User: A tyrosine on one of the target's strands, with acidic residues around it, marks the site I want to understand. The target is a bacterial DUF1292 domain-containing protein, and the binder is a nanobody.

Target: MANENKKFVLCIENKDCDDLEIRKVYLVVPDLESEADGYLRIIDESGEDYLYPNSYFIPLQLSDEIKEVLSVSK

Starting binder: QVQLVESGGGLVQPGGSLRLSCAASGFTLGKYAMIWVRQAPGKGPEWIAYIHKKLTLGRDDSTKGRFTISRDNAKNTLYLQMTSLKPEDTALYYCARNLPTLLNYAYRGPGTQVTVSS

Structure prediction before any mutation:
Amino acid sequence: MANENKKFVLCIENKDCDDLEIRKVYLVVPDLESEADGYLRIIDESGEDYLYPNSYFIPLQLSDEIKEVLSVSK
Amino acid sequence: QVQLVESGGGLVQPGGSLRLSCAASGFTLGKYAMIWVRQAPGKGPEWIAYIHKKLTLGRDDSTKGRFTISRDNAKNTLYLQMTSLKPEDTALYYCARNLPTLLNYAYRGPGTQVTVSS
Repeated sequence: MANENKKFVLCIENKDCDDLEIRKVYLVVPDLESEADGYLRIIDESGEDYLYPNSYFIPLQLSDEIKEVLSVSK
Repeated sequence: QVQLVESGGGLVQPGGSLRLSCAASGFTLGKYAMIWVRQAPGKGPEWIAYIHKKLTLGRDDSTKGRFTISRDNAKNTLYLQMTSLKPEDTALYYCARNLPTLLNYAYRGPGTQVTVSS
């Protein structure tokens, strides 16, 4: 199985964000300009990507097996 | 047809304030993430404010909390309140619908010019 460069984060805060759930794991879409400004682009519960403060999340270091499972089960 | 039209720009003194408007037609503005972008002469475009539902984001390095994005869903209109304006804020300001990158705008307006000069 090829290693994926996908990045996942754990949501720890949602401050009235209807499409984020605390203690759920979300996929990060690369957006280096926004990341330099302290924001992450996240595929949220809507299934679309949006910007959120990086303080809402903790980065996860996941095995390739777990990353593969998270990439398939939406 | 999807259309965005900005207004409210003009000539303003340093330290002044302006409120820019972006009127949307052909879609419900409140259903999408929206951004304000500016482009100064000889520079690339720079996103400055972002709104998605109740969440608003800014770029502290460029505006340092001087610019506030908001919207009025009843009027289908996006706003940018600018305060403490500086000559370096001189630019063409336009609104756009959310895109993965700021340079790939599916829908944007023609912009409104803001000039900050004594």

How do they meet?

Expert: The structures and outcomes here are all computed from models of the interface, not measured. Numbering runs sequentially along each chain and follows no antibody scheme.

That tyrosine is the target's Tyr50, and binder Ala33 and His52 rest against it. The binder's CDR2 supplies most contacts: its own Tyr50, Leu55 and Leu57 cover a patch formed by target Tyr39, Leu51, Tyr52 and Pro53, while its Lys53 and Arg59 pair with target Asp19 and Asp37. Each trial is compared with the incumbent, the best design so far.

User: Describe the change in predicted affinity from H52Y+R59H.

Expert: Predicted affinity falls sharply. In CDR2, His52 lies against target Tyr50 and Arg59 forms a salt bridge with target Asp37, whereas the variant has no reliable pose. A bulkier ring at 52 or the loss of charge at 59 could be responsible, but this trial cannot separate them.

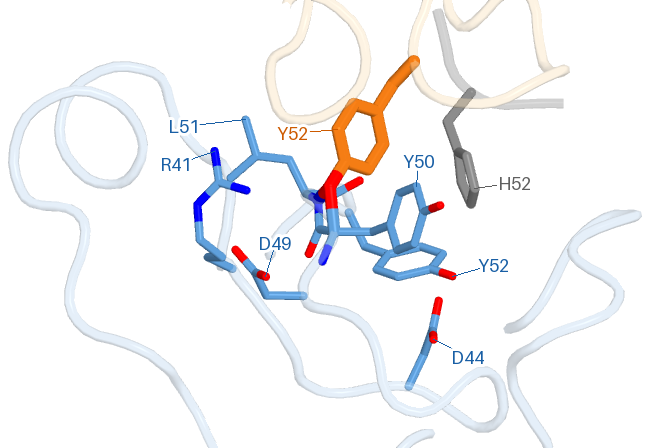
H52Y, with the old side chain in gray, the new one in orange, and target residues including Arg41, Asp44 and Tyr50 in blue. Here and below, any dashes link polar atoms that lie close in one sampled model; the text counts only contacts that most of the models share.

User: Is L99K an upgrade?

Expert: No, a large predicted downgrade. Leu99, in CDR3, hydrogen-bonds through its backbone to target Arg41, and with lysine the binder cannot be placed confidently. In this design, a positive charge near that arginine may be unwelcome.

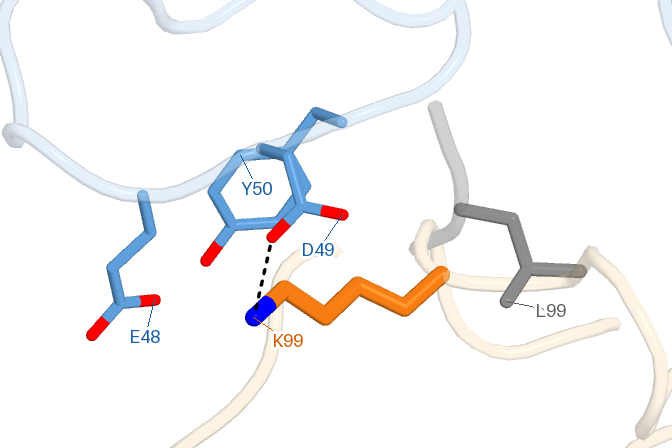
L99K, with the old binder laid onto the new pose, beside target Glu48, Asp49 and Tyr50.

User: Is H52Y+L57F better, worse or the same as the incumbent?

Expert: Worse, by prediction. His52 touches target Tyr50, and Leu57, also in CDR2, nestles among target Tyr39, Leu51 and Pro53. No dependable arrangement emerges with the two larger side chains. Crowding is plausible, though neither substitution can be blamed alone.

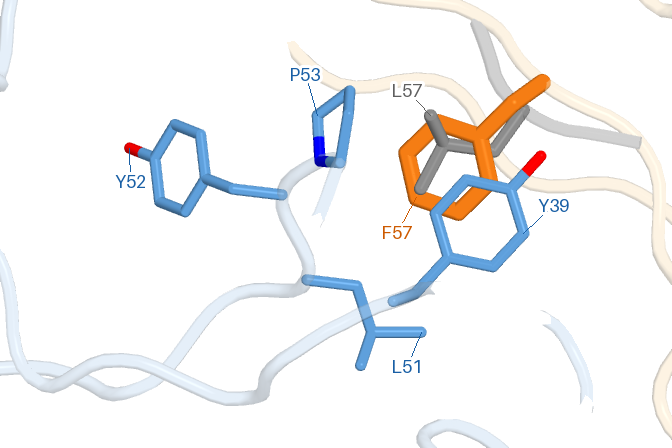
L57F with target Tyr39, Leu51, Tyr52 and Pro53.

User: Were the binder to carry Y50I, how would it fare?

Expert: Likely far worse than the incumbent. The binder's Tyr50 leans on target Leu51 and hydrogen-bonds to its backbone. Isoleucine stays hydrophobic but lacks the ring's reach and its hydroxyl, which may be why the model finds no convincing fit.

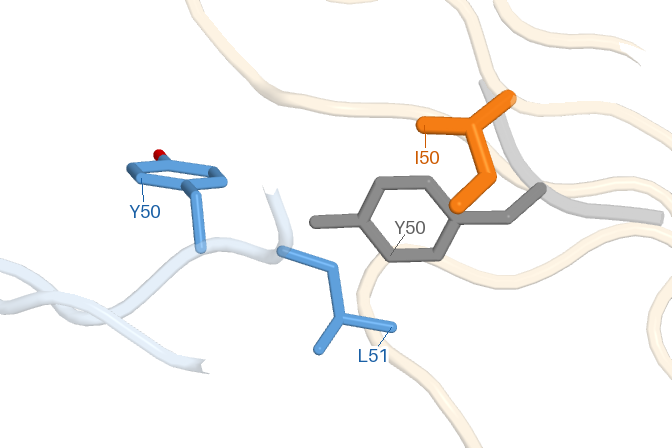
The binder's Y50I with target Tyr50 and Leu51.

User: Gain, loss or no change from L99T?

Expert: A large predicted loss, with the binder's placement left uncertain. Leu99 reaches target Arg41 through a backbone hydrogen bond, which threonine could also make, so the contacts do not explain this result.

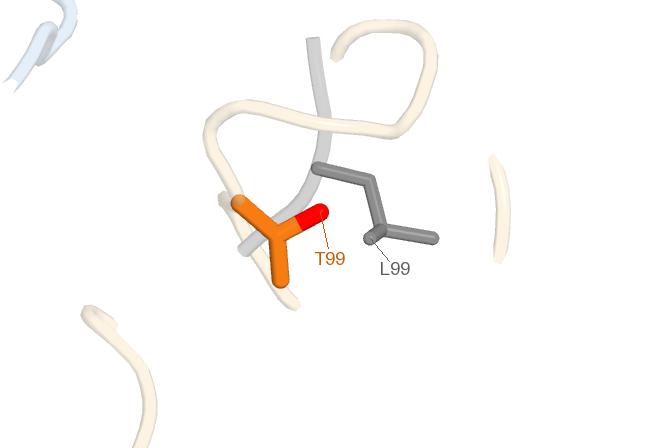
L99T, with no target residue close enough to draw.

User: Would G58M be a step backward?

Expert: No, the prediction is more like standing still. This CDR2 position keeps its backbone hydrogen bond to target Tyr39, and binder Lys54 picks up a contact with target Asp16. There seems to be room for a side chain at 58, but methionine brings no clear benefit and is not kept.

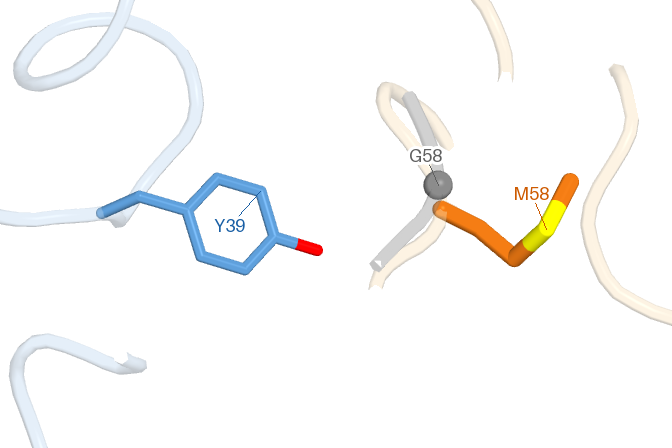
G58M with target Tyr39.

User: What happens to predicted affinity with Y50T+R59L?

Expert: It falls steeply, and no trustworthy pose remains. Threonine is probably too short to replace binder Tyr50 against target Leu51, and leucine cannot reproduce Arg59's salt bridge to target Asp37. Either loss could contribute.

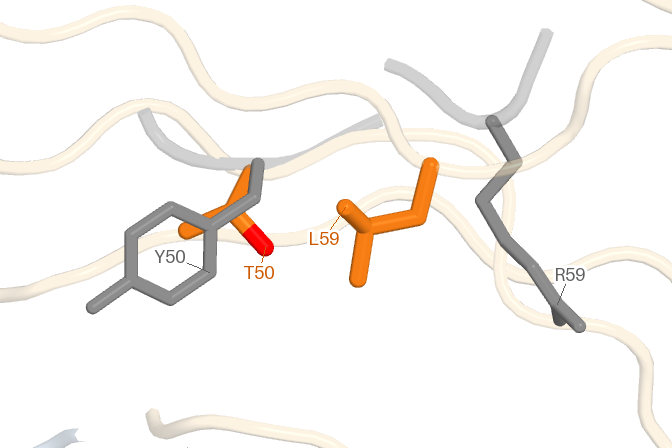
Y50T+R59L, with the old binder laid onto the new pose and no target residue near enough to draw.

User: Is H52R+G58F an upgrade?

Expert: Yes, a predicted upgrade, and it becomes the incumbent. Arg52 keeps histidine's contact with target Tyr50 and adds salt bridges to target Asp19 and Asp44, as suits a long, positive side chain among acids. Phe58 retains the backbone hydrogen bond to target Tyr39. The new bridges are a tempting explanation, but the substitutions arrive together, so this trial credits neither alone.

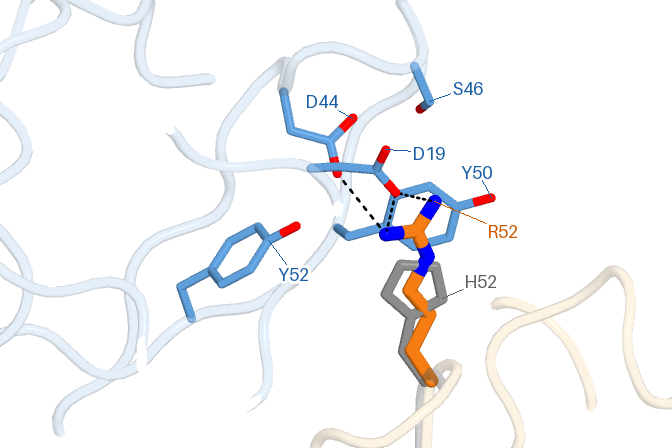
H52R with target Asp19, Asp44, Ser46, Tyr50 and Tyr52.

User: Is L57I better, worse or the same for binding?

Expert: Much worse, in the prediction. Leu57 fits against target Tyr39, Leu51 and Pro53, while the isoleucine variant has no settled position. The two residues are equal in size, but isoleucine branches nearer the backbone, suggesting that shape matters here as well as hydrophobicity.

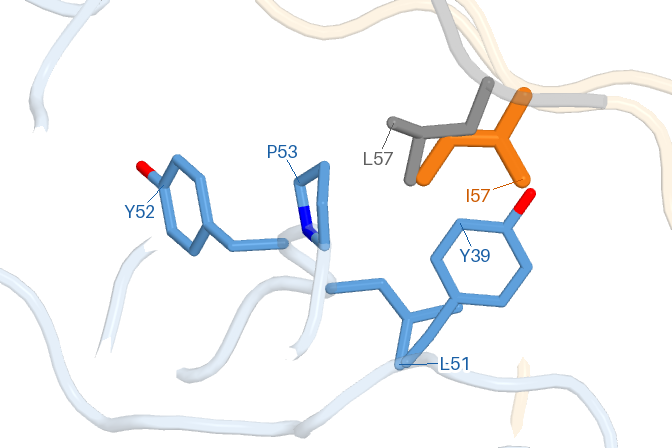
L57I with target Tyr39, Leu51, Tyr52 and Pro53.

User: How would the binder fare if it carried R52M?

Expert: Likely far worse than the incumbent. Methionine is long and flexible but cannot form Arg52's salt bridges with target Asp19 and Asp44, and the modelled complex becomes unreliable. A nonpolar side chain may sit poorly beside those acids.

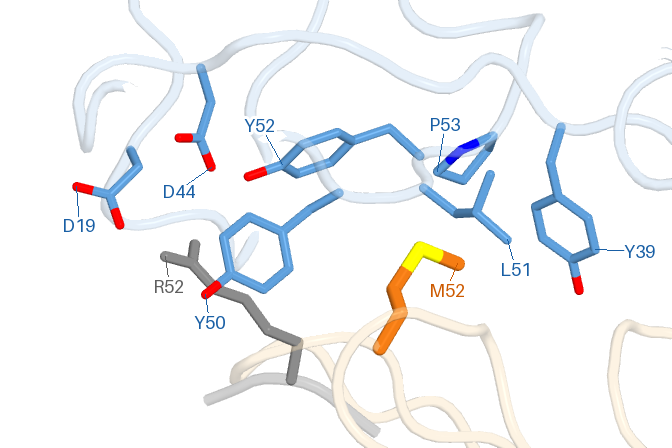
R52M with target residues including Asp19, Asp44 and Tyr50.

User: Gain, loss or no change from R52F+L103G?

Expert: A heavy predicted loss, with no credible pose. Phenylalanine might still lie against target Tyr50, but it offers nothing to the aspartates that Arg52 engages. Leu103, in CDR3, has no consistent target contact, yet glycine could loosen that loop, so the blame cannot be assigned.

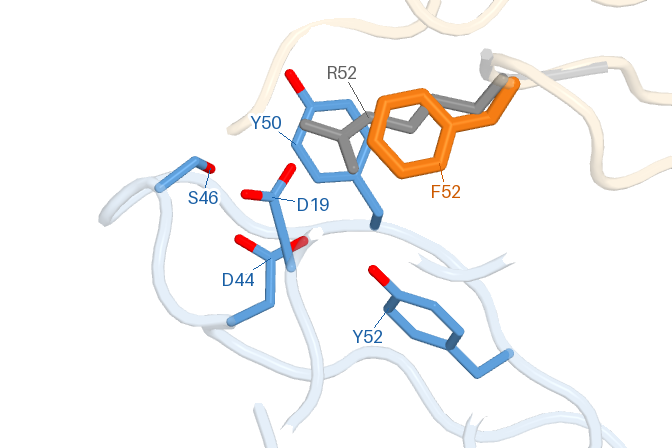
R52F with target Asp19, Asp44, Ser46, Tyr50 and Tyr52.

User: Would R59N be a step backward?

Expert: Yes, predicted binding worsens. In this incumbent, Arg59 only grazes target Asp37 and Tyr39, and asparagine just brushes Asp37. A positive charge near that helix aspartate may help even without a steady salt bridge.

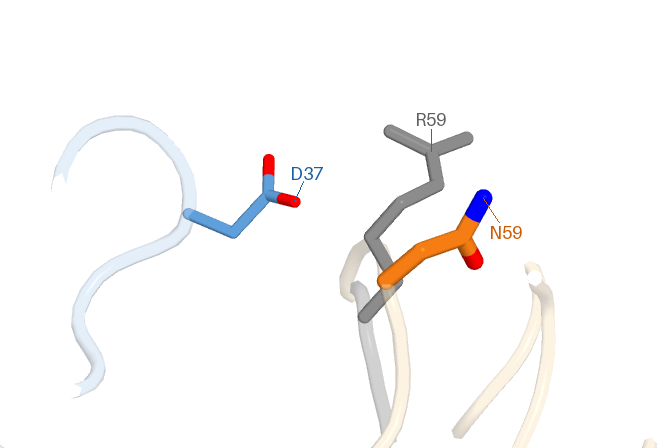
R59N with target Asp37.

User: Describe the change in predicted affinity from R52S.

Expert: Predicted affinity drops a long way, and the binder's position is no longer clear. Serine is polar, but probably too small to cover target Tyr50 or reach Asp19 and Asp44 as Arg52 does.

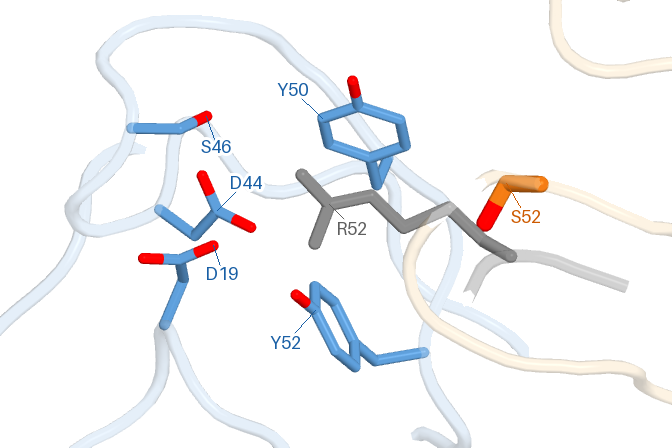
R52S with target Asp19, Asp44, Ser46, Tyr50 and Tyr52.

User: Is R52H an upgrade?

Expert: No, more of a predicted sidegrade, so Arg52 stays. Histidine keeps the contact with target Tyr50 and gives up both salt bridges at little apparent cost. The position may therefore need a sizeable polar side chain able to lie against a ring, which describes arginine and histidine alike. This variant is also the starting binder with G58F alone, suggesting that Phe58 supplies much of the earlier gain, though its unchanged backbone contact does not show how.

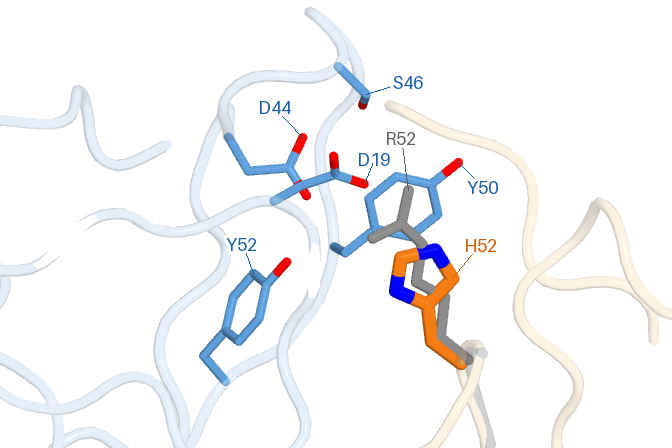
R52H with target Asp19, Asp44, Ser46, Tyr50 and Tyr52.

User: Is L102R better, worse or the same as the incumbent?

Expert: About the same, as modelled. Neither leucine nor arginine makes lasting contact with the target from this CDR3 position, which may be why such different chemistry matters so little. Leu102 stays.

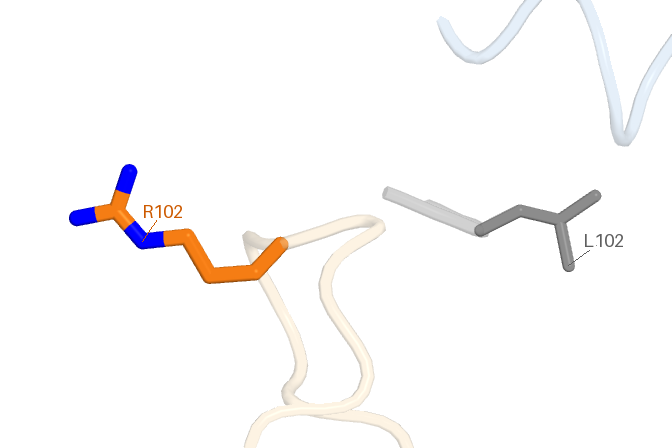
L102R, with the old binder laid onto the new pose and no target residue close enough to draw.

User: Were the binder to carry N98E, how would it fare?

Expert: Likely better than the incumbent, which it replaces. Asn98, in CDR3, has no regular partner on the target, whereas glutamate forms a salt bridge with Arg41 on a target strand. Its extra length and negative charge appear to suit this basic spot in a largely acidic site.

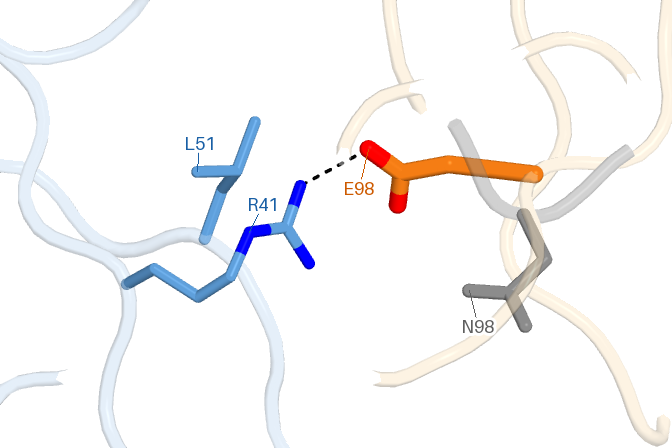
N98E with target Arg41 and Leu51.

User: Gain, loss or no change from L99K on this incumbent?

Expert: A predicted gain, and it is carried forward. Leu99 now only skims target Arg41, and lysine makes no persistent target contact, so direct contacts do not explain the improvement. The same substitution is strongly disfavored in the starting binder. Neighboring Glu98 may now offset the lysine's charge, although positions 52 and 58 also differ. A substitution's effect can reverse as the sequence around it changes.

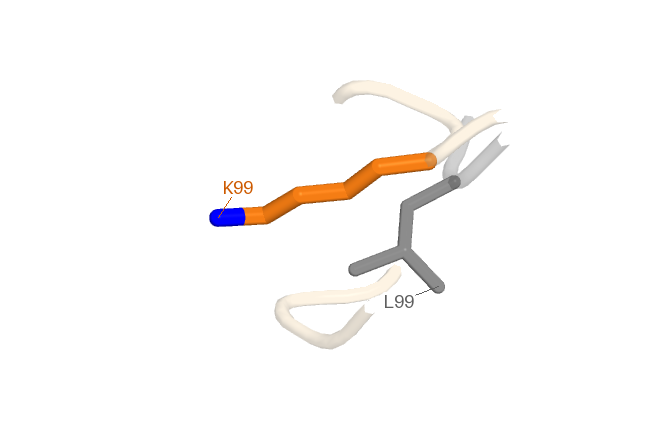
L99K, with no target residue near enough to draw.

User: Which design is best overall?

Expert: The one carrying H52R+G58F+N98E+L99K. It is predicted to bind far better than the starting design, with moderate confidence in its modelled interface.

Final binder: QVQLVESGGGLVQPGGSLRLSCAASGFTLGKYAMIWVRQAPGKGPEWIAYIRKKLTLFRDDSTKGRFTISRDNAKNTLYLQMTSLKPEDTALYYCAREKPTLLNYAYRGPGTQVTVSS

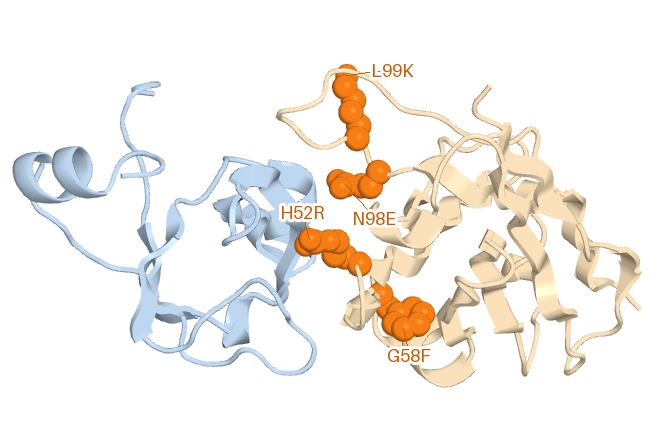
The whole final complex, with the target in pale blue, the binder in pale orange, and the side chains that differ from the start as orange spheres.

User: What does this target want from a binder?

Expert: The predictions favor a closely fitted CDR2 with matching charges around it. At the center, they favor binder Tyr50 for its ring and its hydrogen bond at target Leu51, and Leu57 for its shape against target Tyr39, Leu51 and Pro53. Position 52 does best with arginine or histidine against target Tyr50. Position 58 bonds to target Tyr39 through its backbone and appears to benefit from phenylalanine.

Around that center, they favor Arg59 near target Asp37 and Glu98 opposite target Arg41, with Lys99 helping only in the design that already has the other retained substitutions. Binder Ala33, Trp47, Lys53, Lys54 and Leu55 also contact the target, the lysines along its acidic loop from Asp16 to Asp19, but no trial tests them.

The predictions disfavor replacing binder Tyr50 with a shorter side chain, shifting the branch at 57, putting a small or nonpolar residue at 52, removing the charge at 59, and placing threonine or lysine at 99 in the starting sequence.